The target is an ACB domain-containing protein.

Target sequence: MDEKELEIRFQEAVEIASKMSQSELPQDVQLRLYAYYKQATFGTINYNNSADFDLRNAFKTNAWMQISHLSIDEAKELYTEAIHEIANSKK

Starting antibody Fv, numbered sequentially along each chain: VH: QVQLVQSGAEVKKPGSSVKVSCKASGGTFSNYAFHWVRQAPGQGLEWMGGIDPLFRSIDYNQRFKGRVTITADESTSTAYMELSSLRSEDTAVYYCARLRRVFMGFEYADYWGQGTLVTVSS VL: DIVMTQTPLSLSVTPGQPASISCRSSQSLEDSNGVSLLHWYLQKPGQSPQLLIYFASRRASGVPDRFSGSGSGTDFTLKISRVEAEDVGVYYCMQNWQVPDTFGQGTKLEIK

Folding the sequences together gives this model.
């Protein structure tokens, strides 16, 4: 996949996601979406240099660490697919 | 329908404590964070802290250091804020607010309680 | 703490005229994907605050389209295209990018 094409699709998914409530989803799904977004945005967790001040939260940190094996591009693809699947199911 | 109903007004003496309740309806209680914001007479809004059941975390404004305790009871769908060692400058309306989450984990307060007036006087 | 500075602090408007309120933050509120954690609230006289705009530019459910938000980074604006009598109250910007959450000082909107 073209890196530029993936970035466009990811940014479109972020725009859709910013308009959609996830508060009614199961909590483990909410944590997984958080983790995909963080991995896609920052890569594997590195709390020494992270801009995310939530790193002291054990549940968020653990969720992000569990997917540290994903590349940034893999995380972008997974986040994008998840957002579109949820958006389609709400029709 | 989302509704946040707070406990009634209270008159308190300096040095005592107050515990304000915020009962939520409309939606699954544990899927939302709840924040507390106060407003002294004629003043602006001041964030006190919040509780996030999803991430099992509680954040406090350090300005209130040690005087604020925020809790939640999922079985009654009620959030609580307790302020101890009350002073006259704690006279304010205390609001609870519910935070909605979007798919990137960002939040914003979409609904507010009616407010609870706490008056601290000798 | 992130300092939120609103201007003006008071605004008197003839009905039907536009209004504009500025909010400036002491540091960027924008994540690397362009989402700003800046929100606008209206507190009508005697009422609780109510959400108008979230993420700088998104209108909350039920908010009339005469309200619009714009800006990014550190500079944000709330505009009312045609002020109506029910728009009176105090407008607050608020950030939740960094704990503690902080509000601007408020902008009181009155009708001339």
């Amino acid at each position: 996949m073209d890196e530029k094409e993936l970035e466009i699709r990811f940014q479109e998914a972020v725009e859709i996601a910013s308009k959609m409530s996830q508060s009614e989803l199961p909590q483990d799904v909410q944590l997984r979406l958080y983790a995909y977004y963080k991995q896609a945005t920052f890569g594997t967790i590195n709390y020494n240099n992270s801009a995310d001040f939530d790193l002291r939260n054990a549940f968020k940190t653990n969720a992000w660490m569990q997917i540290s094996h994903l590349s940034i591009d893999e995380a972008k693809e997974l986040y994008t697919e998840a957002i579109h699947e949820i958006a389609n199911s709400k029709k | 329908q989302v509704q946040l109903v707070q406990s009634g007004a209270e008159v308190k003496k300096p040095g005592s404590s107050v515990k304000v309740s915020c009962k939520a309806s409309g939606g699954t209680f544990s899927n939302y964070a709840f924040h507390w914001v106060r407003q002294a007479p004629g003043q602006g809004l001041e964030w006190m802290g919040g509780i996030d059941p999803l991430f099992r975390s509680i954040d406090y404004n350090q300005r209130f250091k040690g005087r604020v305790t925020i809790t939640a009871d999922e079985s009654t769908s009620t959030a609580y804020m307790e302020l101890s060692s009350l002073r006259s400058e704690d006279t304010a309306v205390y609001y609870c607010a519910r935070l909605r989450r979007v798919f990137m984990g960002f939040e914003y307060a979409d609904y507010w309680g009616q407010g609870t007036l706490v008056t601290v006087s000798s | 703490d992130i300092v939120m500075t609103q201007t003006p602090l008071s605004l008197s408007v003839t009905p039907g005229q536009p209004a504009s309120i500025s909010c400036r933050s002491s540091q960027s509120l924008e994540d690397s994907n362009g989402v700003s954690l800046l929100h606008w609230y209206l507190q009508k006289p005697g009422q609780s605050p109510q959400l108008l705009i979230y993420f700088a530019s998104r209108r909350a459910s039920g908010v009339p389209d005469r309200f619009s938000g714009s800006g990014s980074g550190t500079d944000f604006t709330l505009k009312i295209s045609r002020v109506e009598a029910e728009d009176v109250g105090v407008y607050y910007c608020m950030q939740n990018w960094q704990v503690p959450d902080t509000f601007g000082q408020g902008t009181k909107l009155e009708i001339k």

All structures and outcomes here come from computation, and none has been measured by experiment.

## Mutant 1

With VH R101N, VH M104L and VL R58N, predicted affinity comes out behind the starting design, which remains the reference. In CDR-H3 of the reference, VH R101 hydrogen-bonds to target Q30 and, through its backbone, to Q22 and S23, while VH M104 only grazes Q22. VL R58, in CDR-L2, forms a salt bridge with target E15. The mutant cannot be placed reliably on the target, so its contacts cannot show which swap is responsible.

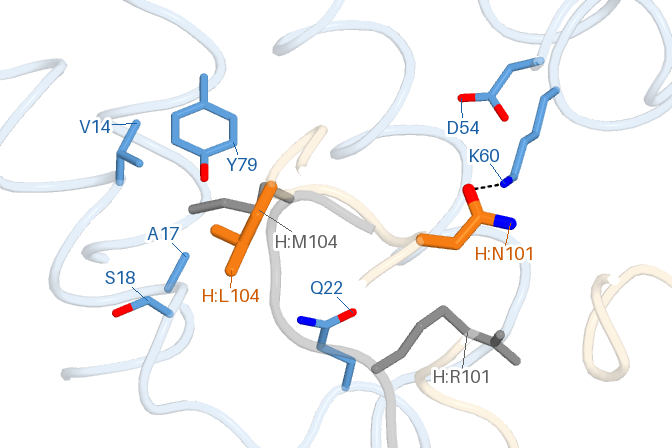
VH M104L and R101N near target V14, A17, S18 and Q22, with old side chains gray, new ones orange and target residues blue. In every panel, a dashed line is a polar contact in that particular model; the discussion ignores those that don't recur across predictions.

## Mutant 2

With VH M104I and VL R58N, affinity for the target is expected to decrease. VH R101 is intact this time, yet there is still no dependable model of the complex. Branched isoleucine may fit less easily than flexible methionine, but this pair alone cannot separate that from the loss of the VL arginine. Neither swap is kept.

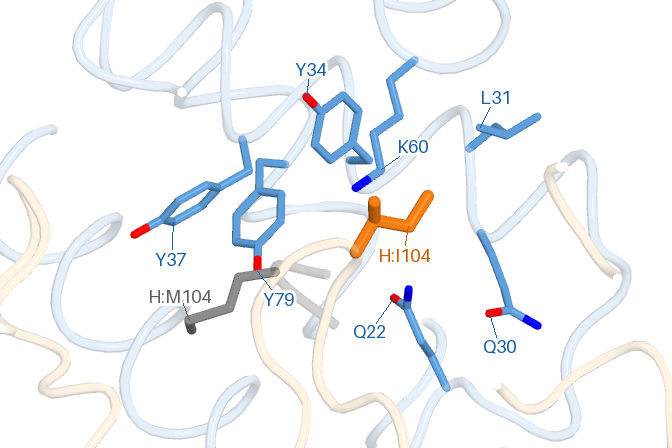
VH M104I, laid onto the reference pose, near target Q22, Q30, Y34 and Y37.

## Mutant 3

The predicted effect of VL D31I on binding is negative. This CDR-L1 aspartate hydrogen-bonds to Y37 on a target helix, which an isoleucine side chain cannot do. Losing that bond is a plausible cause, although the mutant's placement is too uncertain to confirm it. The aspartate stays.

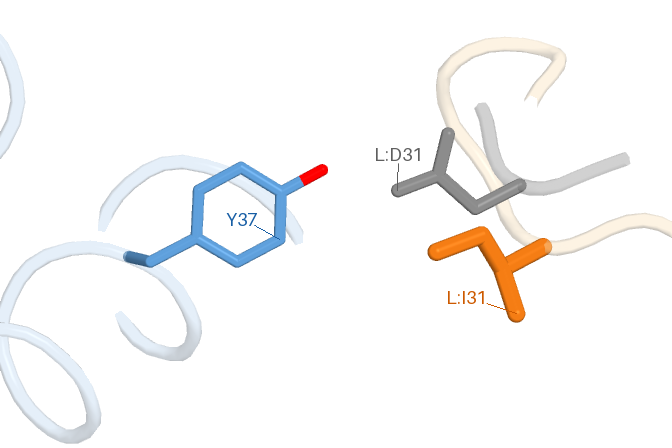
VL D31I beside target Y37.

## Mutant 4

For VL R58N alone, predicted binding is about unchanged relative to the reference. The arginine pairs with target E15, hydrogen-bonds to S18 and rests against K19, whereas asparagine merely brushes K19. Relief from having two positive charges close together may offset the lost bonds. The swap is not adopted, but its neutrality points to VH M104I as the likelier liability in mutant 2.

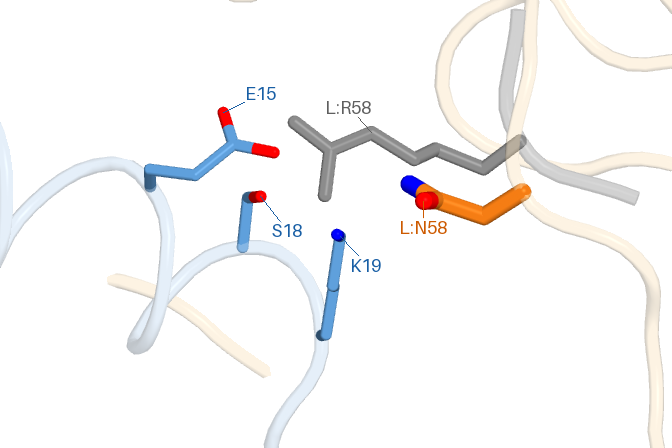
VL R58N with target E15, S18 and K19.

## Mutant 5

Benchmarked against the reference, the mutant carrying VH V102N and VL R58N ranks higher for predicted binding. In CDR-H3, the valine lies against target S18 and M20. Asparagine gives up M20, retains the S18 contact and the backbone bond to Q22, and adds a hydrogen bond to the S18 backbone. Next door, VH F103 gains a main-chain bond with target A17.

Since VL R58N is neutral alone, VH V102N probably supplies the gain. An amide may suit this spot because the target helix is ending, leaving backbone groups available for bonding. Both swaps enter the reference.

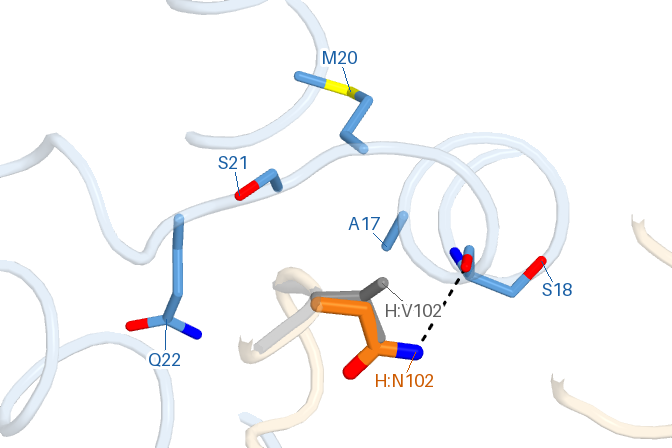
VH V102N among target A17, S18, M20, S21 and Q22.

## Mutant 6

VL D31V is predicted to leave the antibody binding less tightly. The hydrogen bond to target Y37 disappears, and valine finds no lasting contact in its place, although nearby VL N33 now touches target V14. As with isoleucine, a hydrophobic side chain seems a poor substitute for the tyrosine's polar partner. The reference stands.

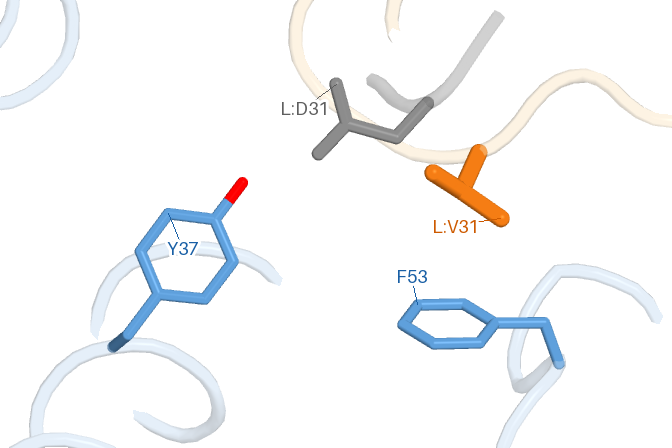
VL D31V near target Y37 and F53.

## Mutant 7

Set against the reference, the computed affinity of the mutant with VH S30I, VH R101T, VH F106I and VL Q98R comes out behind. VH T101 preserves the backbone bonds to target Q22 and S23 but lacks arginine's bond to Q30, presumably for want of reach. VH I30 loses a backbone bond to target Q27, VH I106 loses a faint touch on Y37, and VL position 98 has no stable contact either way.

CDR-H2 also sheds packing against target Q30, L31 and Y34. New contacts, including a salt bridge from VH D59 to target R56, apparently fall short of compensating. No single swap can be blamed, and all are dropped.

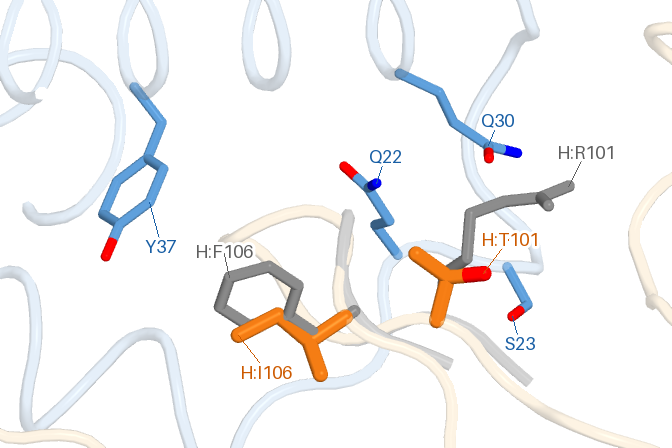
VH R101T and F106I with target Q22, S23, Q30 and Y37.

## Mutant 8

With VH L54V, F55Y and R56K, all in CDR-H2, affinity is expected to increase. The smaller valine holds on to target Q27 and Q30 but releases L31. Tyrosine still sits against target L31 and K60, losing Y34 and adding a backbone bond to N57, and lysine lies on F59 as arginine does. These modest exchanges do not clearly explain the gain. All three swaps carry forward.

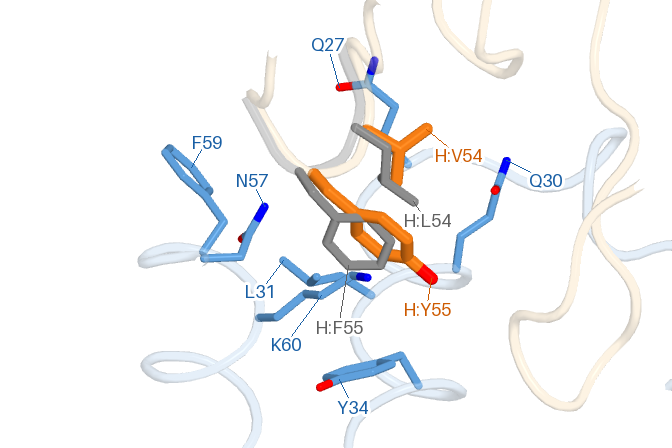
VH F55Y and L54V near target Q27, Q30, L31, Y34, N57 and K60.

## Mutant 9

The modelled effect of VH K56R, which restores the starting residue, is positive. Both side chains lean on target F59, so the contacts do not account for the difference. Arginine's flat guanidinium group may suit the aromatic ring better in this particular setting. It joins the reference, and the result suggests that lysine is not the source of mutant 8's gain.

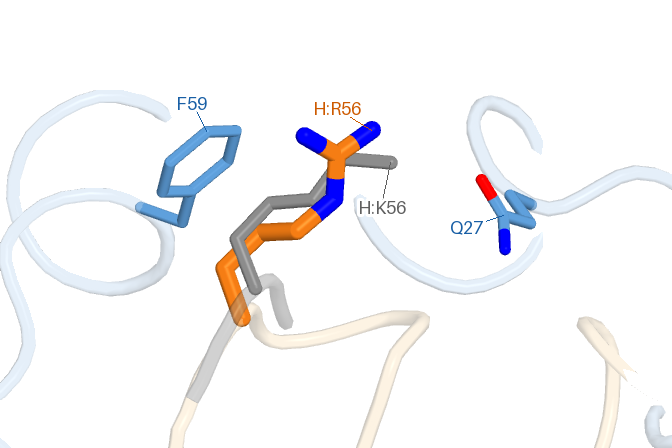
VH K56R with target Q27 and F59.

## Mutant 10

For VH N31D, Y32K, R56G and L99I together, predicted binding deteriorates sharply. In CDR-H1, VH N31 hydrogen-bonds to the backbone of target S23 and L25 and, through its own backbone, to Q30. Aspartate only rests against S23, perhaps because its side chain cannot donate a hydrogen bond. VH K32 loses the tyrosine's packing on S23, VH G56 scarcely reaches F59, and VH I99 loses a marginal touch on S23.

The hold on this target loop and on F59 thus thins at the same time, and the cost cannot be divided among the swaps. None is retained.

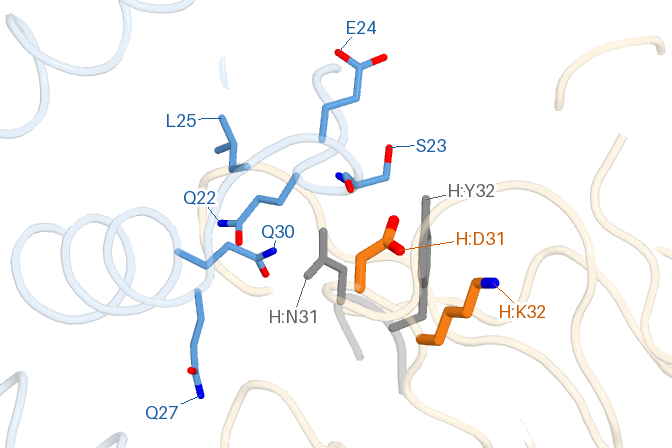
VH N31D and Y32K beside target S23, E24, L25 and Q30.

## Mutant 11

Compared with the reference, the mutant combining VH Y55F, VH R100G, VH F103A and VL N58R ranks higher for predicted binding. VH F55 makes the same contacts as the tyrosine, so the hydroxyl looks dispensable. VH G100 gives up a hydrogen bond to target S21 and a salt bridge with E24. VH A103 loses the ring's packing against target residues including L25, L33, I83 and I86, but keeps the backbone bonds to A17, M20 and Y79.

Meanwhile, VL R58 bonds to the target S18 backbone and lies against K19, and VH T28 and Y32 pick up contacts with target E24. These may outweigh the losses, though no swap is isolated. All four pass into the reference.

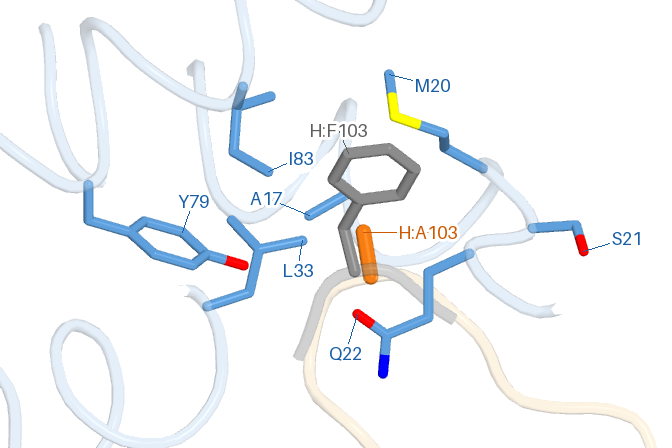
VH F103A among target A17, M20, L33, Y79 and I83.

## Mutant 12

VH S30T is expected to leave the antibody binding about as tightly as before. This CDR-H1 position bonds to target Q27 through its backbone, and threonine does the same. Its extra methyl group adds no contact, and the reference keeps serine.

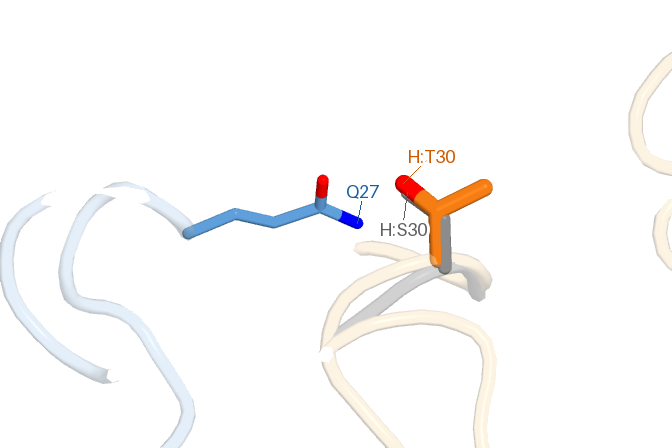
VH S30T beside target Q27.

## Mutant 13

The predicted affinity of the VH A103M mutant comes out about even with the reference. Methionine reaches the target residues that phenylalanine covers in earlier designs, including L25, L33, I83 and I86, and the backbone bonds persist. Filling this largely hydrophobic space brings no evident benefit, which suggests that the position works mainly through its backbone. Alanine stays.

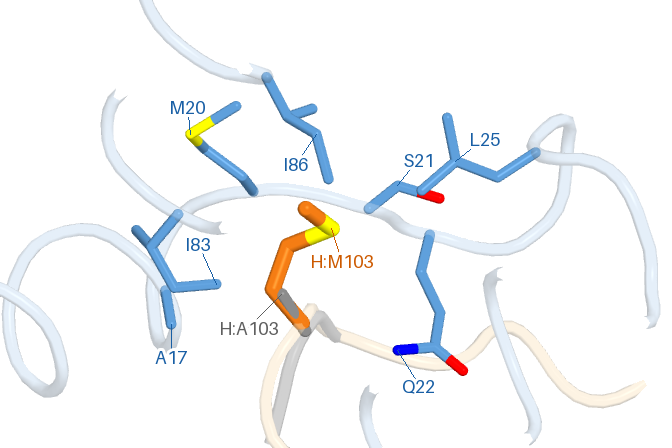
VH A103M among target A17, M20, L25, I83 and I86.

## Mutant 14

With VL D31S and VL R58N, affinity is predicted to decrease. Serine does not maintain the bond to target Y37, asparagine loses the S18 bond and most of the K19 contact, and VH T28 lets go of target E24. Given the earlier neutrality of VL R58N, the aspartate's loss is the likelier cause, although the background has since changed. Serine is polar but may be too short for the job. Neither swap is kept.

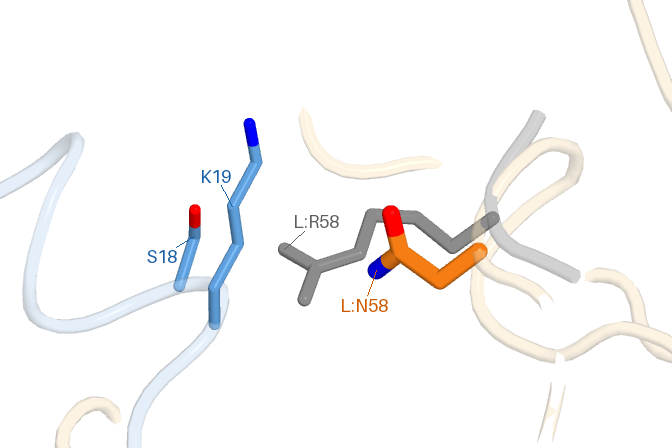
VL R58N with target S18 and K19.

## Mutant 15

The computed effect of VH N31R, VH R101N, VH N102V and VL R58N on binding is strongly negative. The swaps remove side chains that hydrogen-bond to target Q30 and to the backbone of S18, S23 and L25. No trustworthy arrangement of the complex emerges, so the new contacts are unknown. Stripping several polar anchors at once is a reasonable explanation, and the reference stands.

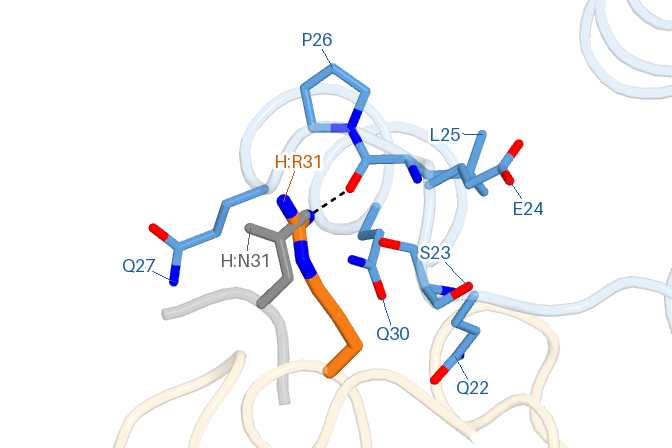
VH N31R near target S23, E24, L25, Q27 and Q30.

## Mutant 16

For VH R56K, predicted binding is essentially unchanged, and arginine is retained. Either side chain lies against target F59. The preference for arginine in mutant 9 therefore seems to depend on the surrounding design, in a way these contacts do not explain.

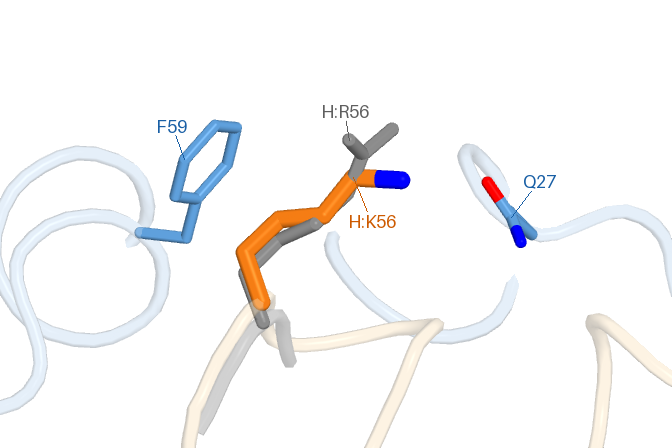
VH R56K with target Q27 and F59.

## The final design

The best design overall is mutant 11, whose predicted binding ranks far above the start and whose interface is modelled with confidence. Its net changes are VH L54V, R100G, V102N and F103A.

Final sequence: VH: QVQLVQSGAEVKKPGSSVKVSCKASGGTFSNYAFHWVRQAPGQGLEWMGGIDPVFRSIDYNQRFKGRVTITADESTSTAYMELSSLRSEDTAVYYCARLGRNAMGFEYADYWGQGTLVTVSS VL: DIVMTQTPLSLSVTPGQPASISCRSSQSLEDSNGVSLLHWYLQKPGQSPQLLIYFASRRASGVPDRFSGSGSGTDFTLKISRVEAEDVGVYYCMQNWQVPDTFGQGTKLEIK

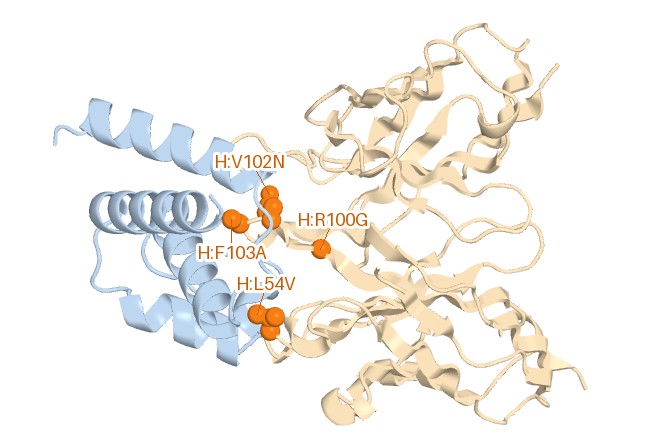
The whole final complex, with the target pale blue, the binder pale orange and side chains that differ from the start as orange spheres.

## What this target wants

The predictions favor a binder that hydrogen-bonds along the target from A17 to Q30, often to its backbone. Asparagine at VH 102 has the clearest support. VH N31, Y32 and R101 also look worth preserving, though they are only ever changed in combination. Alanine suffices at VH 103, and glycine is accommodated at VH 100.

Around these bonds, the models favor an aromatic ring at VH 55 against target L31, Y34 and K60, and a long basic side chain at VH 56 over F59, with arginine the safer choice. VH M104, which in the final design lies against target V14, A17, S18 and Y37, is best left as methionine. VL 31 calls for aspartate facing target Y37, while VL 58 can take arginine or, in some backgrounds, asparagine.

The predictions argue against hydrophobic or shorter side chains at VL 31, branched replacements for VH M104, and removing several hydrogen-bonding side chains from CDR-H1 and CDR-H3 together.